# Designing a minibinder for nucleoredoxin-like protein 2

The target is nucleoredoxin-like protein 2 from Comatulida.

Target sequence: MASLFKGKRLLRTNGEAILDTDAILDGKVIGVYFSASWCPPCRQFTPVLANLYQEIKDKKYPFEVVFVSVNEDSEQLKQYLIEDHGDWLHLPFTSPFTNELTELFHIQAIPKLIILKPSGEVITTLGRKMIQEKGSVCIRSWLEAAETTTTRYEDKKKDAMVE

Starting minibinder: NELLEIMRPLFLDKIKSGEYLSSKDSWEELLKEFKKKLKKYRKENGDDEELSEKEVEDLATDLYNKVFDDYEEKYYDKIFFQ

Modelled complex:
Amino acid sequence: MASLFKGKRLLRTNGEAILDTDAILDGKVIGVYFSASWCPPCRQFTPVLANLYQEIKDKKYPFEVVFVSVNEDSEQLKQYLIEDHGDWLHLPFTSPFTNELTELFHIQAIPKLIILKPSGEVITTLGRKMIQEKGSVCIRSWLEAAETTTTRYEDKKKDAMVE
Amino acid sequence: NELLEIMRPLFLDKIKSGEYLSSKDSWEELLKEFKKKLKKYRKENGDDEELSEKEVEDLATDLYNKVFDDYEEKYYDKIFFQ
């Protein structure tokens, strides 16, 4: 399964462009985070995610966050990144991929955190709720769920061999 | 909570539409409607104590999160298992 972000431009919180998106995301569980600074529930949750992300970095878990902004202008986005966000990745404000992701995951409300296996398969669409309820235990659970990719791969191989 | 059940339709309608919560104006509109219903509820219950803007926003956020959590599982189960 091709990477969802293949060929897509990603930036660090400080605006630095990622040279090789495939390499930086390879083998990682990905949290796709839909958010905006005008949304009080988002402002409440983003710092919680940032604290968790610090643990991710400290323990070198193969997990990355990709923030997808629904802010109204680039200055709002810039201020939001400075005030509340961890040092993760985000789509450029002008990225047309934002609309594609919103449609793909049927985003109706924010904050929303979609958790993907490295393959792009959805582990859960309830990442925010799980973090709020269980804290950092979620990360280990999601990493464990991603390890079952081998079993799913083997099932696909069996299906392809059956005629 | 009686207040949660009064506010549930308000939050749920906004969540189901998707239109209001994908733009900057949507939360402001939701908060205006929330304030109106909250004022009516408090008056009907004899509560004249004035809440600060922060207290109102925090209450709205808490109730929104509860409604959103409940709806989210039901909605996404339907989409991802259809």
């Amino acid at each position: 399964m091709a990477s969802l972000f293949k060929g897509k431009r990603l930036l660090r919180t400080n605006g630095e462009a990622i040279l090789d998106t495939d390499a930086i995301l390879d083998g990682k569980v990905i949290g796709v985070y839909f958010s905006a600074s005008w949304c009080p529930p988002c402002r409440q949750f983003t710092p919680v995610l940032a604290n968790l992300y610090q643990e991710i970095k400290d323990k070198k878990y193969p997990f990355e966050v990709v923030f997808v902004s629904v802010n109204e202008d680039s200055e709002q986005l810039k201020q939001y990144l400075i005030e509340d966000h961890g040092d993760w990745l985000h789509l450029p404000f002008t990225s047309p991929f934002t609309n594609e992701l919103t449609e793909l995951f049927h985003i109706q409300a924010i904050p929303k955190l979609i958790i993907l296996k490295p393959s792009g398969e959805v582990i859960t669409t309830l990442g925010r709720k799980m973090i709020q309820e269980k804290g950092s235990v979620c990360i280990r659970s999601w990493l464990e769920a991603a390890e079952t990719t081998t079993t799913r791969y083997e099932d696909k191989k069996k299906d392809a061999m059956v005629e | 909570n009686e207040l949660l059940e009064i506010m549930r339709p308000l939050f749920l309608d906004k969540i189901k539409s998707g239109e209001y919560l994908s733009s900057k104006d949507s939360w402001e509109e939701l908060l205006k409607e929330f304030k109106k219903k909250l004022k009516k509820y408090r008056k009907e219950n004899g509560d004249d104590e004035e809440l600060s803007e922060k207290e109102v926003e925090d209450l709205a956020t808490d109730l929104y999160n509860k409604v959103f959590d409940d709806y989210e599982e039901k909605y996404y189960d339907k989409i991802f298992f259809q």

All structures and outcomes here are computed predictions, and none has been tested experimentally.

## The binder's loop and third helix

Problem 1. What happens when Leu21Lys, in the loop between the first two helices, accompanies Asp69Asn, in the third helix?

Solution. The predicted effect is positive, and this variant becomes the parent sequence. Leu21 rests against target Ala109, whereas Lys21 lies along target Thr102, Ile107 and Gln108. Asn69 replaces a salt bridge to target Arg128 with a hydrogen bond and removes a negative charge near target Glu133. This round cannot separate the two contributions.

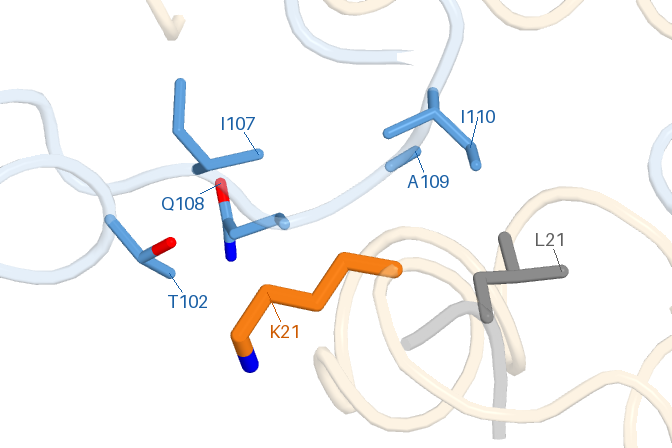
Leu21Lys beside target Thr102 and Ile107 to Ile110, with the old side chain gray, the new one orange and target residues blue. The close-ups each come from a single predicted structure, whose polar contacts are dashed; only those that persist from model to model count as bonds in the text.

Problem 2. How does Tyr76Glu, in the third helix, fare?

Solution. The calculation is indifferent, so the parent sequence stays. Tyr76 hydrogen-bonds to the backbone of target Phe105 and His106. Glutamate instead forms a salt bridge with target Lys112 and a hydrogen bond with target Thr125, plausibly an even trade.

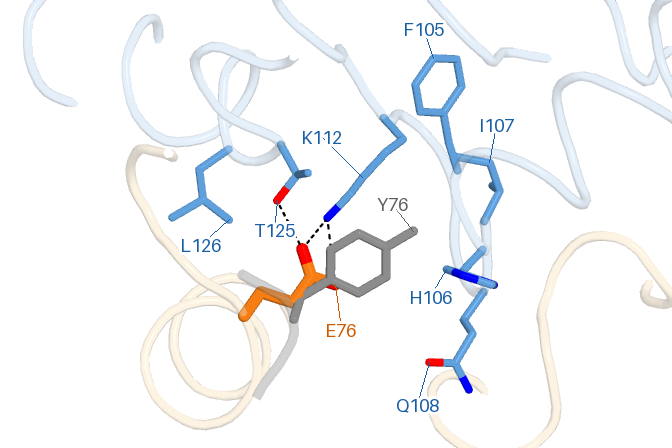
Tyr76Glu with target Phe105, His106, Lys112 and Thr125.

Problem 3. What does Lys21Gln do in the loop?

Solution. It is disfavored by the calculation and dropped. Glutamine keeps none of lysine's contacts with target Thr102, Ile107 and Gln108, and binder Lys16 loses its backbone hydrogen bond with target Gln108. A shorter, uncharged side chain seems to sit poorly here.

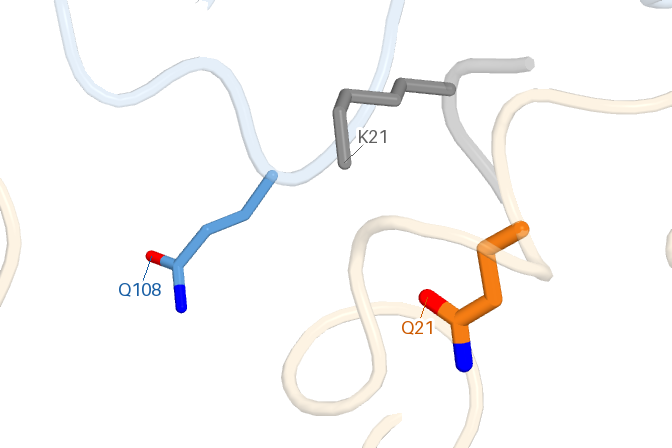
Lys21Gln near target Gln108, with the old binder overlaid on the new pose.

Problem 4. What follows from Tyr20Leu, one position earlier?

Solution. The calculation favors it, and it joins the parent sequence. Tyr20 only grazes the target, while Leu20 settles against target Ala109. Binder Lys21 gains a backbone-to-backbone hydrogen bond with target Gln108, and binder Lys24 a salt bridge with target Glu72, although the Lys16 bond disappears. The smaller hydrophobic residue may let the loop seat better.

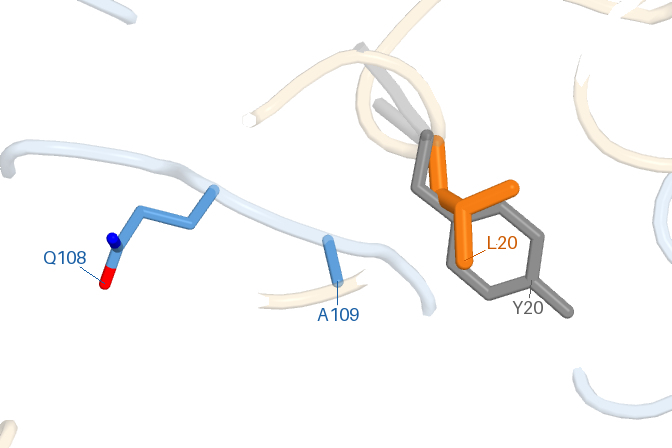
Tyr20Leu beside target Gln108 and Ala109.

## Along the third helix

Problem 5. How do Tyr64Ser and Asp77Val fare together?

Solution. Their predicted effect is negative, and neither is kept. Tyr64 lies against target Pro41 and hydrogen-bonds to the backbone of target Ile110; serine hardly reaches the proline. Valine gives up Asp77's hydrogen bond to target Thr125 and its contact with target Leu126. Either loss could be responsible.

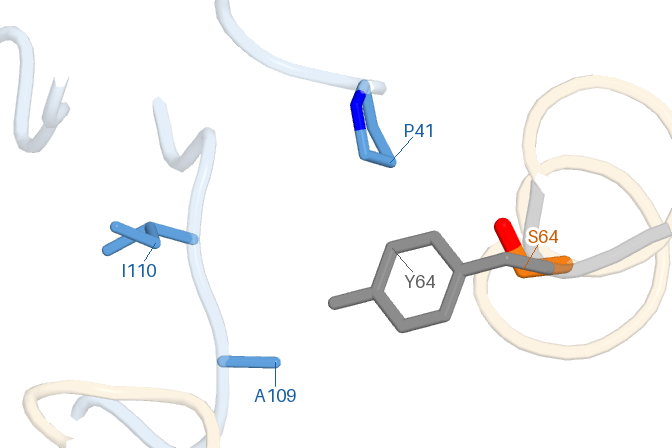
Tyr64Ser with target Pro41, Ala109 and Ile110.

Problem 6. What comes of pairing Glu57Gly with Phe80His?

Solution. The predicted effect is neutral, leaving the parent sequence in place. Glycine loses Glu57's contact with target Pro40. Phe80 covers target Phe105, His106, Val122 and Thr125, while histidine merely brushes His106. These contacts at the helix's ends appear dispensable.

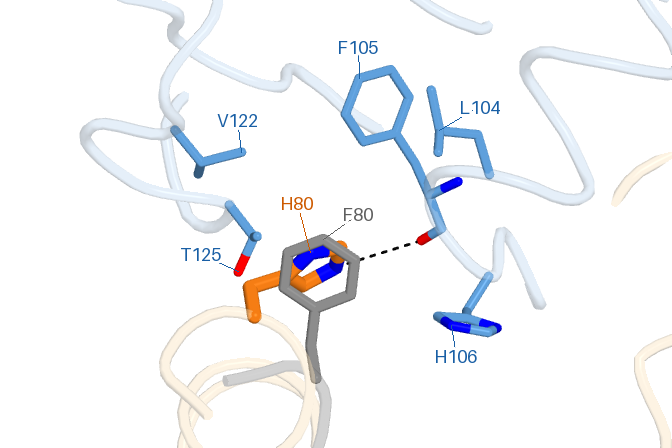
Phe80His with target Phe105, His106, Val122 and Thr125.

Problem 7. What does Tyr64Lys do on its own?

Solution. It is strongly disfavored by the calculation and discarded. The variant has no reliable predicted pose, so its contacts cannot be read. Lysine lacks the ring that meets target Pro41 and the hydroxyl suited to the backbone of target Ile110. Together with the serine variant, this suggests that Tyr64 is an anchor.

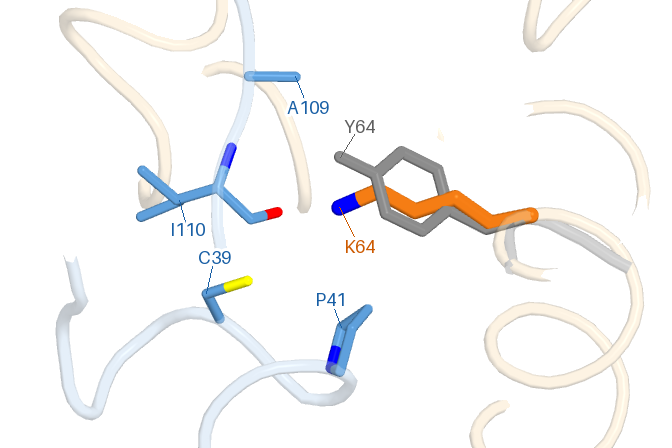
Tyr64Lys near target Cys39, Pro41, Ala109 and Ile110, with the variant overlaid on the earlier pose.

## The loop and the helices around it

Problem 8. How does the binder respond to Lys21Phe with Asn69Asp?

Solution. The predicted effect is negative, so the parent sequence stands. Phe21 keeps lysine's neighbors and adds target Val70 and Ile110, but the backbone hydrogen bond with target Gln108 goes, as does binder Leu20's contact with target Ala109. Asp69 regains the salt bridge to target Arg128, along with a like charge nearby in target Glu133. The bulky ring may unsettle the loop, though it is not tested alone.

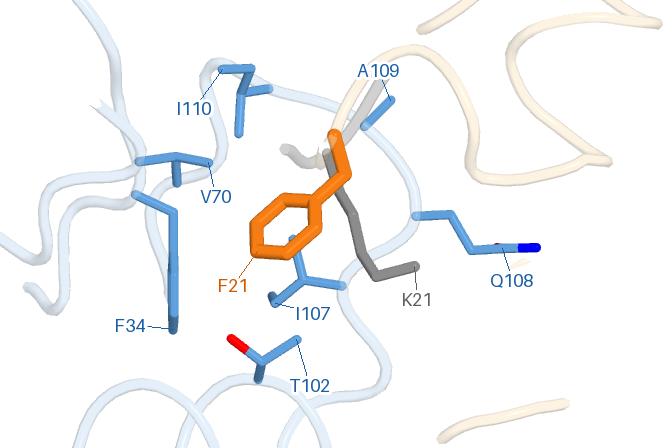
Lys21Phe among target Val70, Thr102, Ile107, Gln108 and Ile110.

Problem 9. What about Gly18Gln and Lys21Leu, both in the loop?

Solution. The calculation disfavors the pair, which is set aside. Gln18 leans on target Gln108, which glycine scarcely reaches. Leu21 still meets target Ile107 and Gln108 but loses Thr102 and the backbone hydrogen bond. Binder Leu20 leaves target Ala109, and binder Lys24 loses its salt bridge. Losing either glycine's flexibility or lysine's reach could reshape the loop.

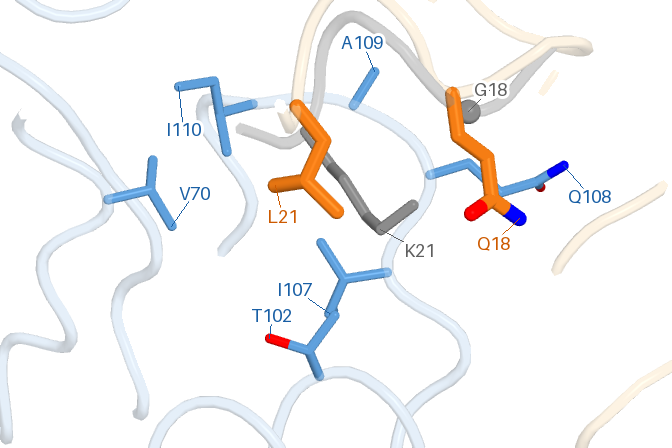
Gly18Gln and Lys21Leu with target Thr102, Ile107 and Gln108.

Problem 10. What results from Lys16Ile, in the first helix, with Phe68Tyr, in the third?

Solution. The pair is neither favored nor disfavored, and is not adopted. Ile16 makes a backbone hydrogen bond with target Gln108, which Lys16 only skims. Tyr68 keeps phenylalanine's contact with target Ala109, hydrogen-bonds to the backbone of target Ala109 and Pro111, and touches target Arg128. Binder Glu72 packs less against target Lys112. Added hydrogen bonds may bring little when they only replace bonds to water.

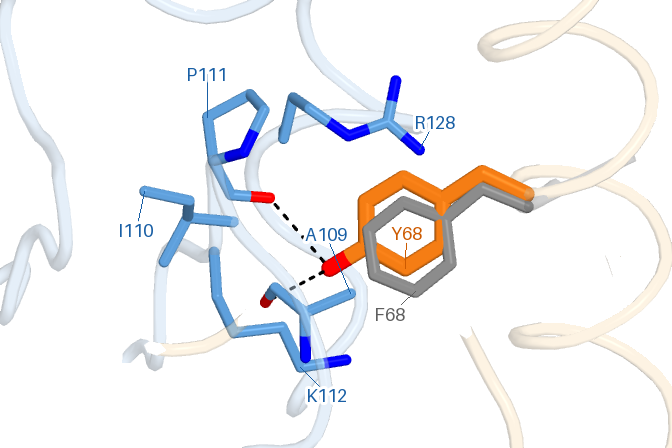
Phe68Tyr with target Ala109, Pro111 and Arg128.

Problem 11. How does Phe80Lys, near the binder's C-terminus, compare with the parent sequence?

Solution. Its predicted effect is negligible, and Phe80 stays. Lysine makes no lasting contact, but binder Phe81 moves onto target Phe105 and His106, part of the vacated patch. That may compensate here, although the histidine variant also suggests that position 80 is tolerant.

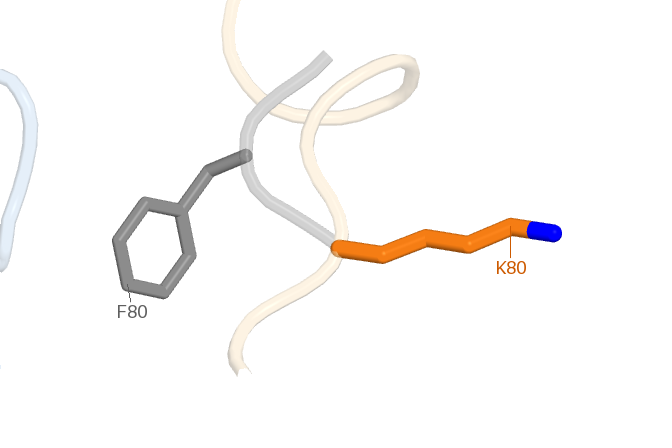
Phe80Lys, with the old binder overlaid on the new pose and no target residue near enough to draw.

Problem 12. What is the effect of Leu20Met in the loop?

Solution. It is disfavored by the calculation, so leucine remains. Both residues rest on target Ala109, and the contacts do not explain the difference. Leucine's compact, branched shape may fit better than either flexible methionine or bulky tyrosine.

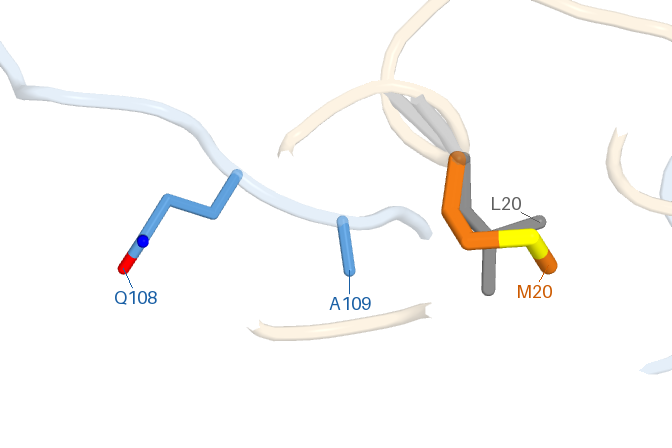
Leu20Met beside target Gln108 and Ala109.

Problem 13. What does Phe81Tyr do at the end of the third helix?

Solution. The calculation shows no preference, and the parent sequence is unchanged. Phe81 lies on target Val122 and Thr125, whereas tyrosine finds no stable partner. This edge of the interface again seems to contribute little.

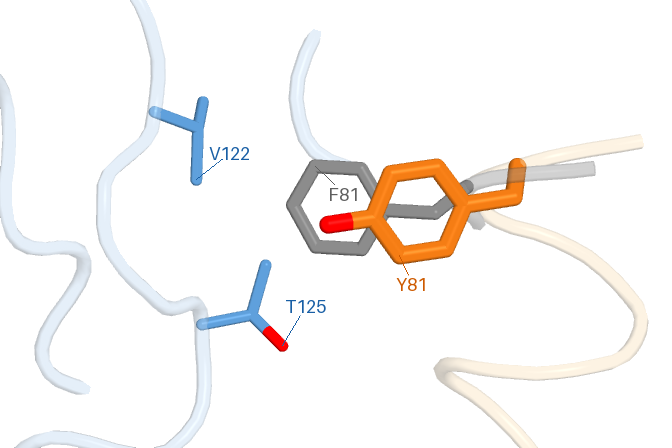
Phe81Tyr with target Val122 and Thr125.

Problem 14. How does Asn69Asp fare alone?

Solution. The predicted effect is neutral, and Asn69 is retained. The hydrogen bond to target Arg128 becomes a salt bridge, perhaps offset by repulsion from target Glu133, while contact with target Lys129 persists. This points to position 21 as the likelier cause of both the gain in round 1 and the loss in round 8.

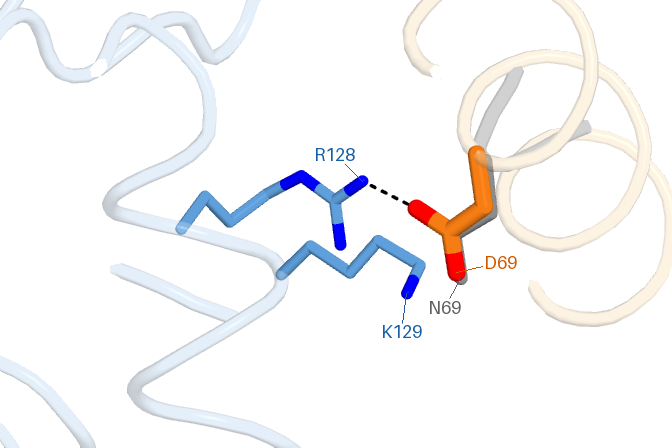
Asn69Asp with target Arg128 and Lys129.

Problem 15. What happens with Ser23Ala, in the loop, and Glu73Lys, in the third helix?

Solution. The predicted effect is strongly negative, and both are dropped. Ala23 sits against target Trp38, which serine only grazes. Lys73 loses glutamate's salt bridge with target Lys129 and just brushes target Leu126. Binder Lys21 also loses target Thr102, Ile107 and its backbone bond with Gln108. Reversing a charge beside a target lysine is a plausible cause, but the loop substitution may share the blame.

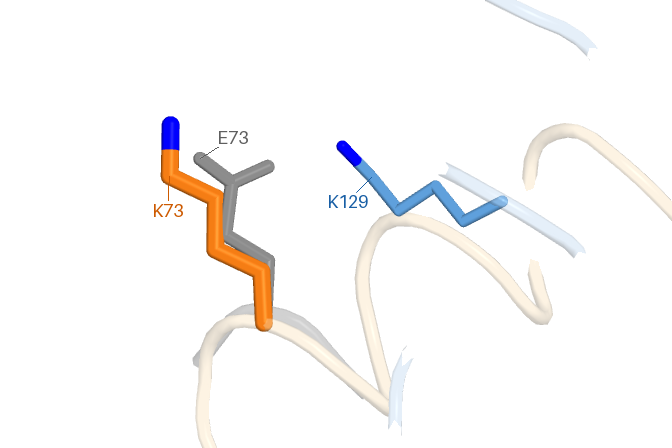
Glu73Lys near target Lys129.

Problem 16. How do Leu20Gln, in the loop, and Glu57Tyr, in the third helix, fare together?

Solution. The calculation heavily disfavors them, and the parent sequence holds. Polar Gln20 abandons leucine's contact with target Ala109, and binder Lys21 suffers the same losses as in round 15. Tyr57 touches target Pro40, as glutamate does. Position 20's sensitivity makes glutamine the likelier cause, though this round does not isolate it.

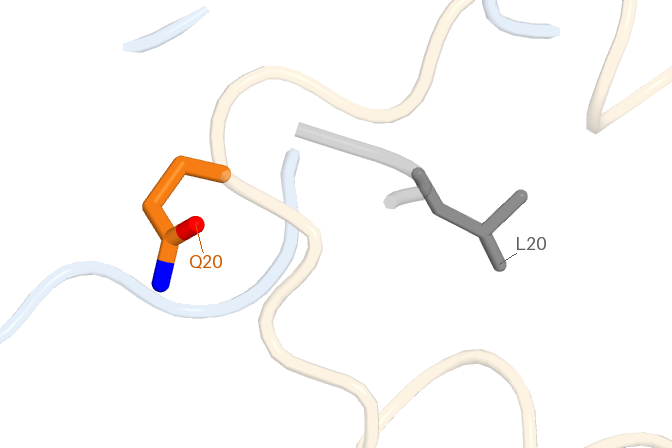
Leu20Gln, with the old binder overlaid on the new pose and no target residue within drawing range.

Problem 17. What does Lys24Leu do in the second helix?

Solution. Its predicted effect is negative, so it is not carried forward. Leucine still touches target Trp38 and Glu72 but cannot form lysine's salt bridge with that glutamate, which suggests that the charge matters. Farther away, binder Tyr76 and Asp77 lose hydrogen bonds to target Phe105 and Thr125, respectively.

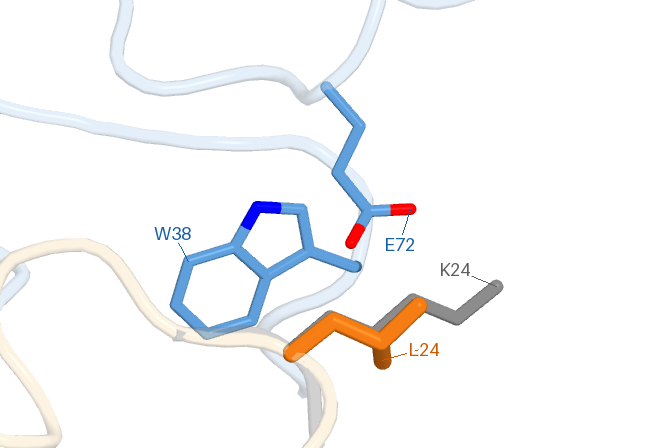
Lys24Leu with target Trp38 and Glu72.

## The whole interface

The best design is the parent sequence from round 4, carrying Tyr20Leu, Leu21Lys and Asp69Asn. The calculation strongly favors it over the start and predicts its interface with confidence.

Final sequence: NELLEIMRPLFLDKIKSGELKSSKDSWEELLKEFKKKLKKYRKENGDDEELSEKEVEDLATDLYNKVFNDYEEKYYDKIFFQ

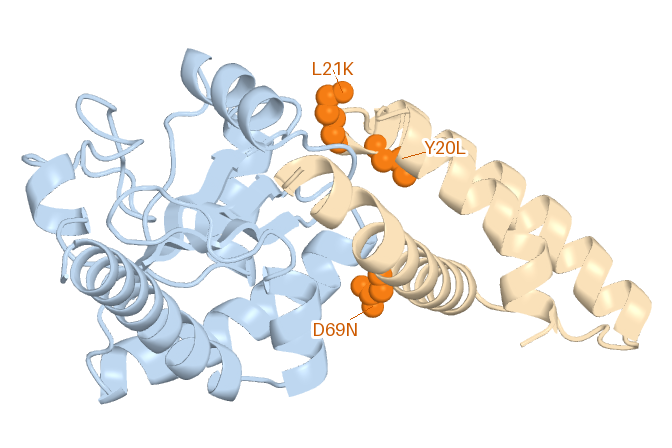
The final complex, with the target pale blue, the binder pale orange and side chains that differ from the start as orange spheres.

The predictions favor a binder loop that fits closely against target Ile107, Gln108 and Ala109. Among the residues tried, that means compact, hydrophobic leucine at binder position 20 and long, charged lysine at 21, with its backbone bonded to target Gln108. They also favor a positive charge at 24 facing target Glu72, and tyrosine at 64 bridging target Pro41 and the Ile110 backbone. Glutamate at 73, opposite target Lys129, looks worth keeping, although it is never changed alone.

Binder Trp27, against target Trp38, Pro40 and Pro41, and binder Glu72, paired with target Lys112 and Arg128, also line the modelled interface but go untested. Binder positions 69, 76, 80 and 81 tolerate the substitutions tried.

The predictions argue against lysine at 64, methionine or tyrosine at 20, glutamine at 21 and leucine at 24. Paired substitutions also cast doubt on serine at 64, glutamine at 20, hydrophobic residues at 21 and a positive charge at 73. Extra contacts are not favored when they come at the expense of the loop's fit.